# Fitting a minibinder to a Mesorhizobium nucleotidyltransferase domain

How can a small helical protein cover a surface that is partly greasy and partly charged? This site, on a nucleotidyltransferase domain-containing protein from Mesorhizobium, sets proline, leucine and tryptophan side chains beside a β-strand and several aspartates. A binder must bury the nonpolar groups without depriving the charges of water or partners.

Target: MFPPMHVPPAMRLRVPAEIKPLIDEIRVRLNPDSIWLFGSRARGDHRPDSDWDILVALPDDSEADLLDPLIGWSIQHDVGIPATILSTTSSALAASWDSRNTIAYDIARNGRRLDV

Starting binder, 63 residues in three helices: NEDEREKKKKEIQQAYLKVFRRMGNKPDPKQIEELRKALKEADDSELRTLYRKLIYMMDLYPR

The two are predicted to dock like this:
């Protein structure tokens, strides 16, 4: 299992054009360490109307209020691209990387790190 | 159904507080007011999406 910040090129993905405005706004508002696509769109088993599932790993020294889940909701609402945007810290992501039945475990196996 | 909608809003408020508890924090009054405003303005689809996000967020901080 590769550590979350050092994934092989096969796990990396260019930002899909469809969601570039969303990713740009995430970068501006959250200043992330990494951005991950997960869920059905990362697995390739999505339907055309499936939401975008995005996890944002913030620097560990980020202000705690940046972890407020309403920020990700506000970003998708303001941009107008339906998405589930979750925030955690890089340390919390790494700590859950091997824990079964977590989103981090799914990301470690099926996720794609977006090249931004 | 307005009663079902109000029940969902209460579930979202409780889940929101749980997310903060799992992070070892509590939302301040301004964060609570922003949640109230978002719930007032959200349609049913947006309420479902917000609830699902909160459930996913809790999975990042298991206890």
């Amino acid at each position: 299992m590769f550590p979350p910040m050092h994934v092989p090129p096969a796990m990396r993905l260019r930002v899909p054009a469809e969601i570039k405005p969303l990713i740009d706004e995430i970068r501006v508002r959250l200043n992330p360490d990494s951005i991950w696509l997960f869920g059905s769109r990362a697995r390739g088993d999505h339907r055309p109307d499936s939401d975008w599932d995005i996890l944002v790993a913030l620097p560990d020294d980020s202000e705690a209020d940046l972890l407020d889940p309403l920020i990700g909701w506000s970003i998708q609402h303001d941009v107008g691209i339906p998405a589930t945007i979750l925030s955690t810290t890089s340390s919390a992501l790494a700590a859950s990387w091997d824990s079964r039945n977590t989103i981090a475990y799914d990301i470690a196996r099926n996720g794609r790190r977006l090249d931004v | 159904n307005e009663d079902e909608r109000e029940k969902k809003k209460k579930e979202i408020q409780q889940a929101y507080l749980k997310v903060f508890r799992r992070m070892g924090n509590k939302p301040d009054p301004k964060q609570i007011e922003e949640l109230r405003k978002a719930l007032k303005e959200a349609d049913d689809s947006e309420l479902r999406t917000l609830y699902r996000k909160l459930i996913y967020m809790m999975d990042l901080y298991p206890r």

All structures and binding effects here are computational predictions, and none is a laboratory measurement. Each variant mutates the incumbent, the best binder so far, and is compared with it.

## Y16M+M23F+T49I

Does Y16M+M23F+T49I retain less affinity than the incumbent?

Prediction: Yes, it retains less. In helix 1, Y16 hydrogen-bonds to target D68 and covers P69 and L70, while M23 meets target L67. Helix 3's T49 has no stable partner. Methionine lacks tyrosine's hydroxyl, a possible cause, but the variant cannot be placed reliably and the mutations are inseparable.

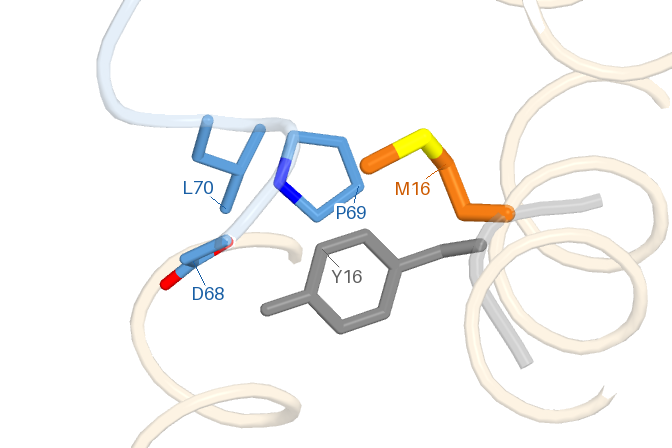
Y16M beside target D68, P69 and L70, with the old side chain gray, the new one orange and target residues blue. Here and below, any dashes link polar atoms that lie close in one sampled model; a bond that most other predictions lack is treated as absent in the text.

## Y16G+E46Y+R52Q

Would Y16G+E46Y+R52Q tighten or loosen the grip?

Prediction: Loosen it, leaving the binding geometry uncertain. Glycine removes Y16's ring. In helix 3, tyrosine replaces E46, which contacts target W73 and H77, and neutral glutamine cannot reproduce R52's salt bridges to target D51 and D53. Any of these could matter.

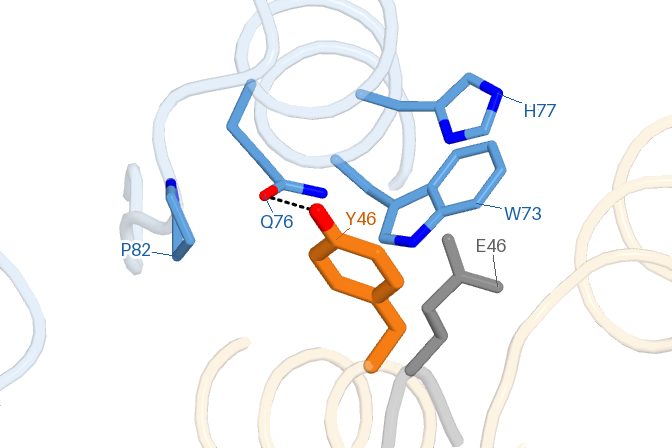
E46Y with target W73, Q76, H77 and P82.

## E46I+L50K+R52E

Should I prioritize making E46I+L50K+R52E?

Prediction: No, binding falls sharply, and no dependable pose emerges. Isoleucine cannot keep E46's hydrogen bond to target H77, lysine puts charge where L50 covers target L70 and W73, and R52E reverses a charge facing the target's aspartates. All are plausible culprits.

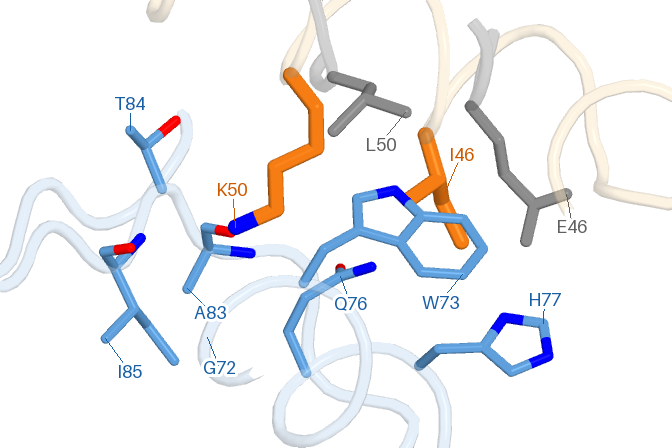
L50K and E46I laid onto the earlier pose, near target W73, Q76, H77 and T84.

## L50F

Does L50F hurt binding?

Prediction: No, it helps. This helix 3 position keeps target L70 and W73 and now reaches P69, while binder K53 shifts from target P69 and W73 toward T84. The broader ring probably fills the nonpolar patch better. L50F joins the incumbent.

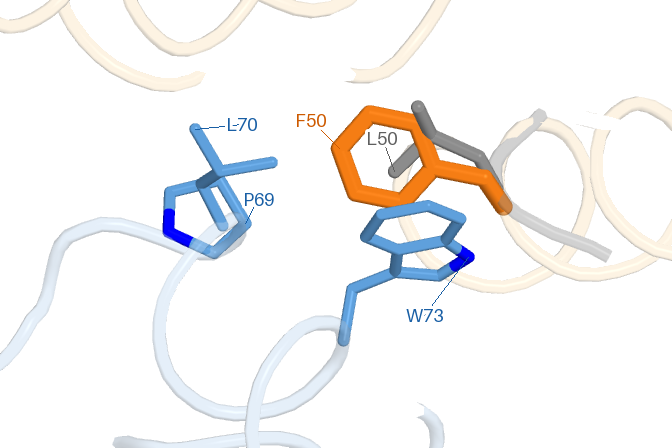
L50F with target P69, L70 and W73.

## L35A

Up, down, or flat: binding after L35A?

Prediction: Far down, with no trustworthy placement. Helix 2's L35 rests against target L70. Alanine is probably too short to maintain that contact, and may also weaken the binder's own core.

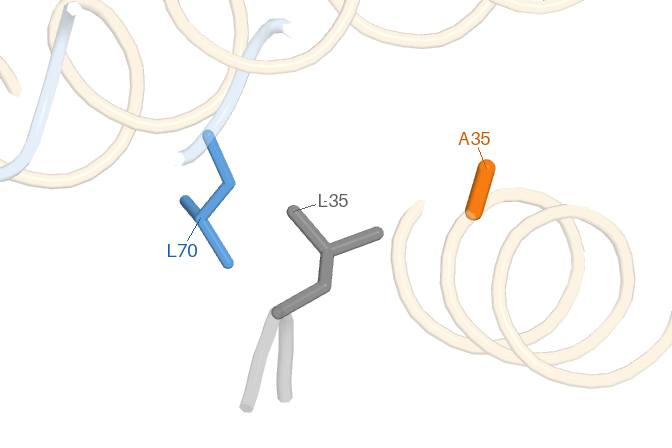
L35A laid onto the earlier pose, beside target L70.

## Q31F

Could you tell me whether Q31F is likely to hurt the interaction?

Prediction: Yes, it likely hurts badly. Helix 2's Q31 hydrogen-bonds to target D68, which phenylalanine cannot do. The variant's orientation is unresolved, but a bulky nonpolar ring would suit that carboxylate poorly.

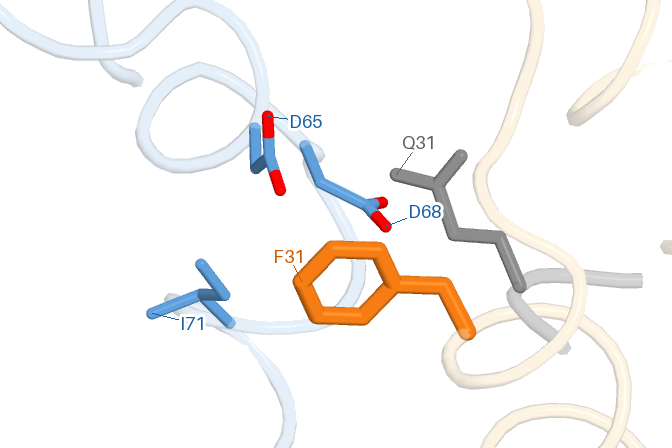
Q31F with target D65, D68 and I71.

## Y56L

Does Y56L retain less affinity than the incumbent?

Prediction: No, it holds more. In helix 3, leucine gives up tyrosine's contact with target T84 but keeps L86 and I103. Binder R52 bridges to target D53, and binder K53 regains target P69. A compact hydrophobe may let its neighbours settle better. Y56L is carried forward.

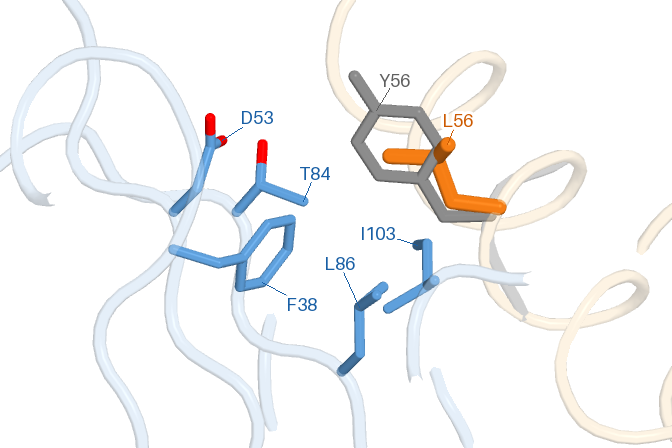
Y56L with target F38, D53, T84, L86 and I103.

## R63Q

Would R63Q tighten or loosen the grip?

Prediction: Neither, likely. At the binder's C-terminus, neither arginine nor glutamine holds a lasting target contact, so the charge appears dispensable. The incumbent stands.

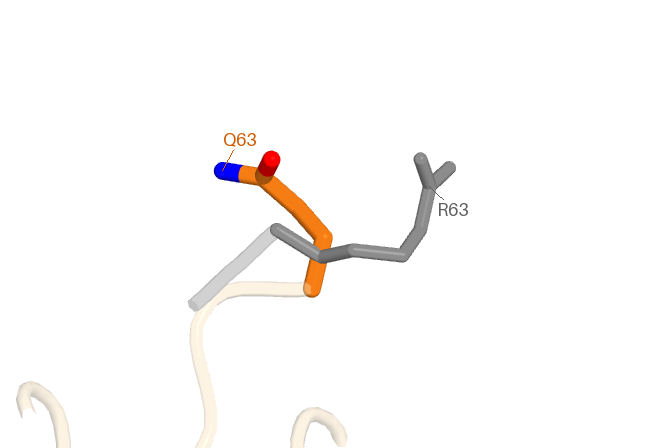
R63Q, with no target residue close enough to draw.

## Y16K+L56G+D59L

Should I prioritize making Y16K+L56G+D59L?

Prediction: No, binding falls steeply and the pose changes. Binder position 16 leaves target D68 and P69 for a salt bridge with D51. G56 trades leucine's packing against target L86 and I103 for a backbone hydrogen bond to I103. Binder position 59 goes from grazing target I103 to grazing N101 and T102. The new polar links apparently cannot repay the lost packing.

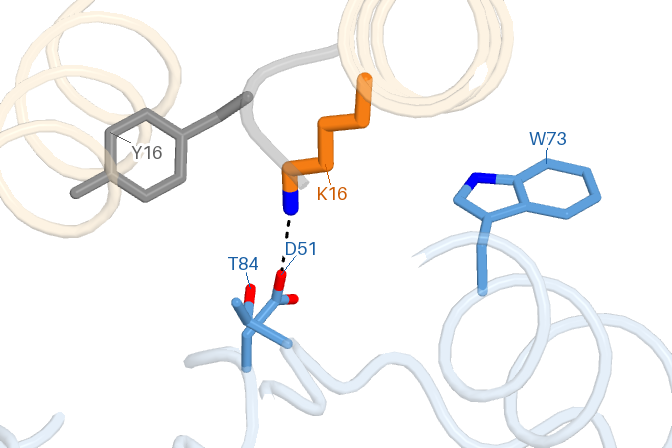
Y16K with target D51, W73 and T84, the old binder laid onto the new pose.

## L35V+A38W+E46Y

Does L35V+A38W+E46Y hurt binding?

Prediction: Yes, severely, and the complex becomes uncertain. Valine shortens the side chain meeting target L70, while large rings replace A38 and E46, both adjoining target W73. Crowding is plausible, though L35A suggests that shortening position 35 could suffice.

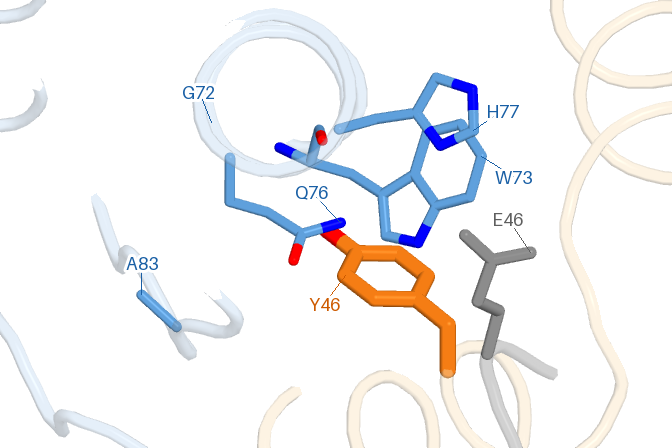
E46Y laid onto the earlier pose, near target W73, Q76 and H77.

## L60I

Up, down, or flat: binding after L60I?

Prediction: Down. At the end of helix 3, isoleucine keeps target L55 but exchanges L86 and I103 for T88 and a backbone hydrogen bond to S96. Binder A42 also loses target W73. Branching nearer the backbone may fit this nonpolar pocket less well.

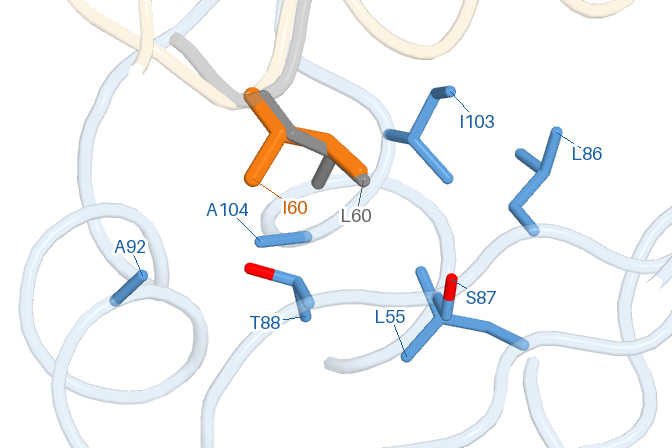
L60I with target L55, L86, T88 and I103.

## E46R+K53A+D59Q

Could you tell me whether E46R+K53A+D59Q is likely to hurt the interaction?

Prediction: No, it should help greatly. R46 lies against target W73 and H77, replacing glutamate's hydrogen bond to H77 with backbone-mediated bonds to W73. A53 surrenders lysine's bonds to the target backbone at P69 and I85, and only brushes the strand. Where D59 skimmed target I103, Q59 bonds to its backbone and meets T102.

Binder L39 also gains target W73, and binder T49 gains target Q76 and A83, although V19, R52 and L60 in the binder lose contacts. Removing a partly buried lysine may let helix 3 sit better, but no mutation can claim sole credit. All three enter the incumbent.

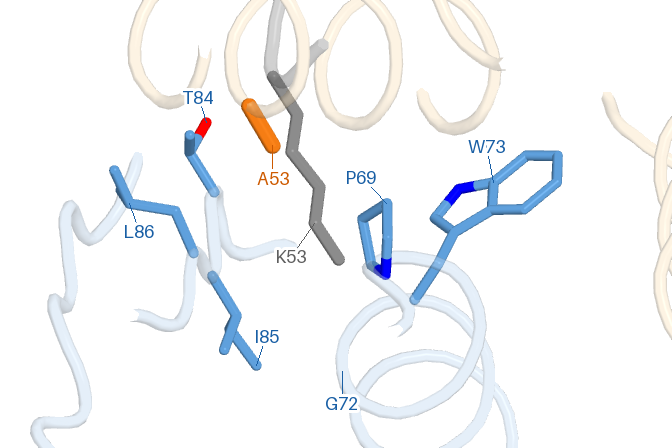
K53A with target P69, W73, T84, I85 and L86.

## R63Q

Does R63Q retain less affinity than this newer incumbent?

Prediction: No, it retains about the same. With either side chain, the binder's last residue still has no regular partner. R63 stays.

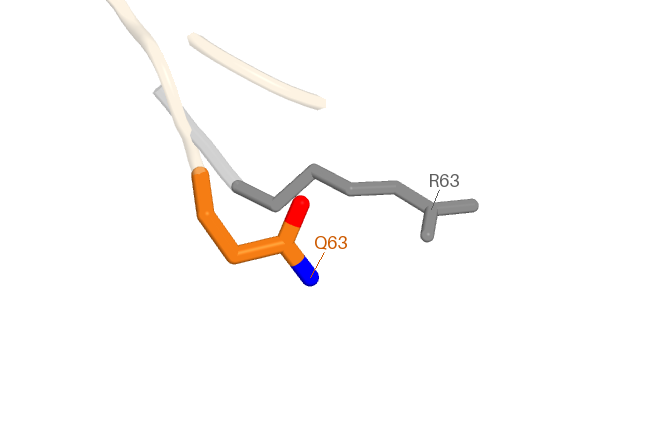
R63Q, with no target residue within drawing range.

## N1D+R46S+Y61A

Would N1D+R46S+Y61A tighten or loosen the grip?

Prediction: Loosen it. Binder position 1 stays off the interface. S46 keeps target W73 but loses H77. In the binder's tail, alanine touches target S96 but forfeits Y61's hydrogen bond to T88. Either interface change could be responsible.

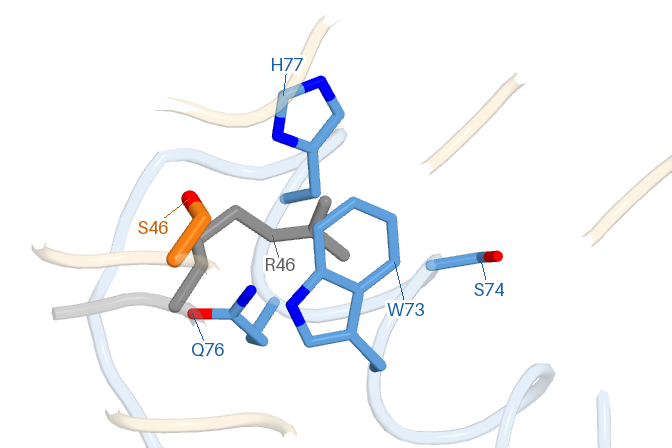
R46S with target W73, S74, Q76 and H77.

## T49Q

Should I prioritize making T49Q?

Prediction: No particular reason; binding is essentially unchanged. Glutamine preserves threonine's hydrogen bond to target Q76 but loses A83. Binder R52 gains a hydrogen bond to target T84, perhaps offsetting lost packing along helix 3. T49 stays.

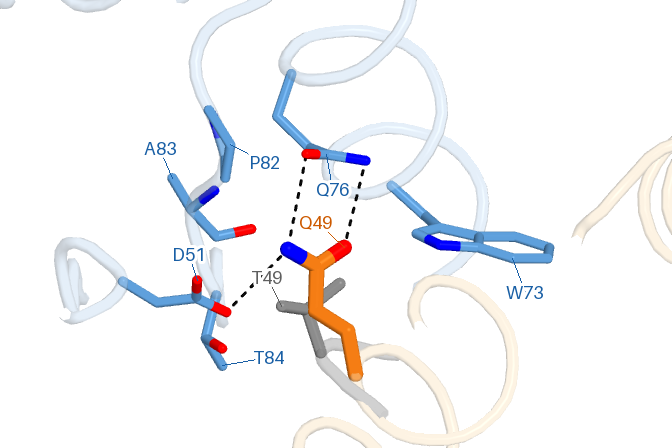
T49Q near target Q76, A83 and T84.

## R36L

Does R36L hurt binding?

Prediction: No, binding barely changes. Neither side chain at this helix 2 position engages the target consistently. Binder L39 loses target W73 and binder T49 loses target A83, apparently at little cost. The incumbent remains.

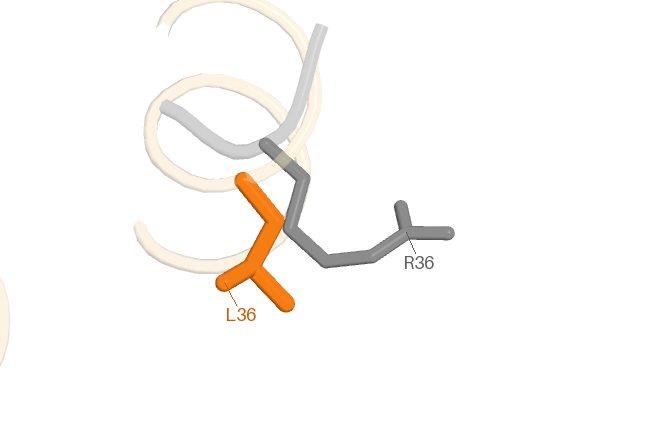
R36L, with no target residue near enough to show.

## R46S

Up, down, or flat: binding after R46S?

Prediction: Roughly flat, so R46 stays. Serine loses target H77 but keeps packing and a backbone hydrogen bond with W73, while binder L60 picks up target L55 and L86. Arginine thus seems inessential. By inference, the setback with N1D+R46S+Y61A points to Y61A or to the combination.

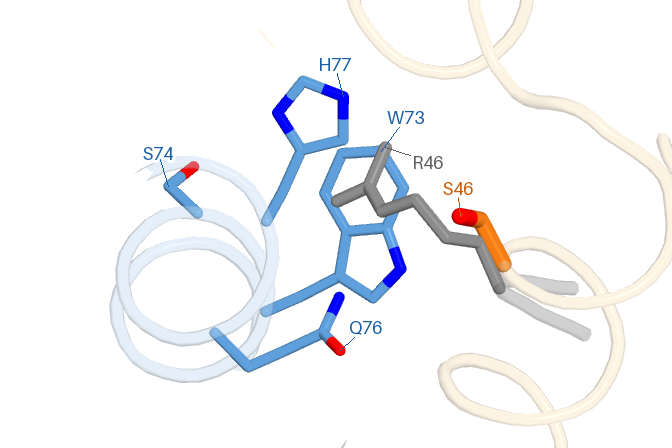
R46S beside target W73, S74, Q76 and H77.

## A38N+F50Y+R52Q

Could you tell me whether A38N+F50Y+R52Q is likely to hurt the interaction?

Prediction: Yes, it likely hurts a great deal. Replacing alanine, binder N38 keeps target W73 and adds L70, bringing an amide onto nonpolar surface. Y50 keeps those same partners but loses phenylalanine's contact with target P69. Q52 abandons arginine's salt bridge to target D53 and packing against T84. Buried polarity and lost charge pairing may both contribute.

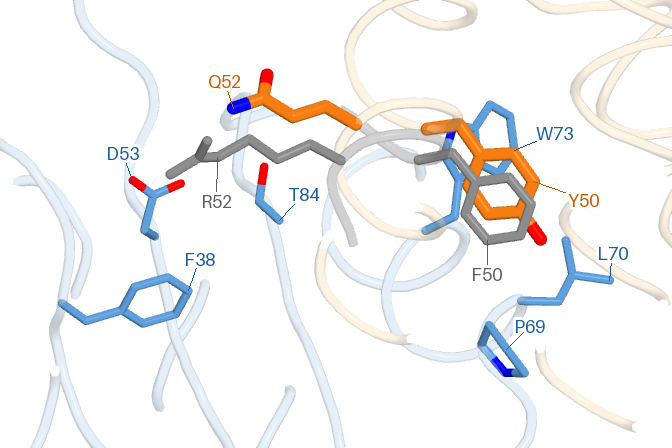
F50Y and R52Q near target D53, P69, L70, W73 and T84.

## L39I

Does L39I retain less affinity than the incumbent?

Prediction: No, it retains about the same. Either isomer in helix 2 touches target W73, suggesting that branching matters little here. L39 stays.

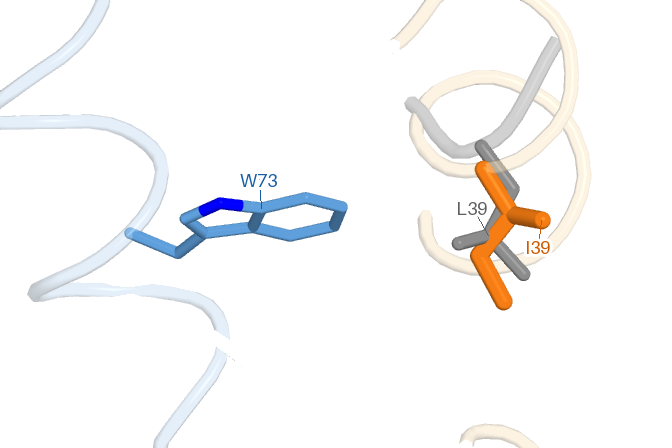
L39I beside target W73.

## The resulting binder

The best design carries E46R+L50F+K53A+Y56L+D59Q. Its interface is modelled confidently, and its predicted binding is far better than the starting binder's.

Final sequence: NEDEREKKKKEIQQAYLKVFRRMGNKPDPKQIEELRKALKEADDSRLRTFYRALILMMQLYPR

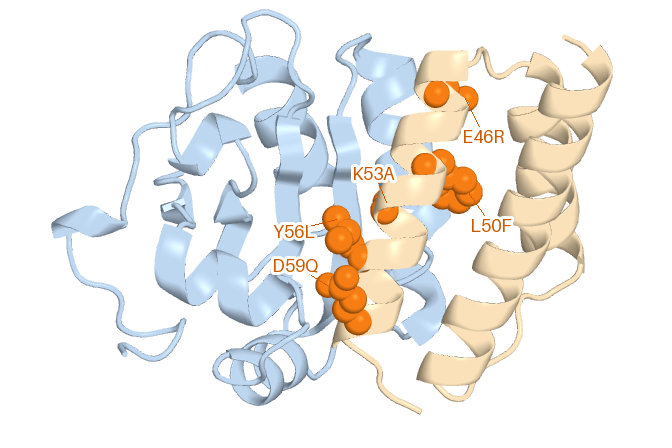
The final complex, with the target pale blue, the binder pale orange and the mutated side chains as orange spheres.

## What this target wants

The predictions favor nonpolar cover over target P69, L70 and W73, especially phenylalanine at binder position 50 and a full-length leucine at 35. Around target L86 and I103, they favor leucine over tyrosine at binder position 56 and over isoleucine at 60.

At the edges, they favor polar partners: binder Q31 and Y16 for target D68, binder R52 for target D53, and binder Y61 for target T88. Only Q31 is tested alone. Binder A53 and Q59 are supported as part of a set with R46, which itself tolerates serine. Binder positions 36, 39, 49 and 63 accept the substitutions tried.

The predictions argue against shortening binder L35 or facing target D68 with phenylalanine at position 31. More tentatively, they discourage removing binder R52's charge, crowding target W73, or adding polar groups over the greasy patch.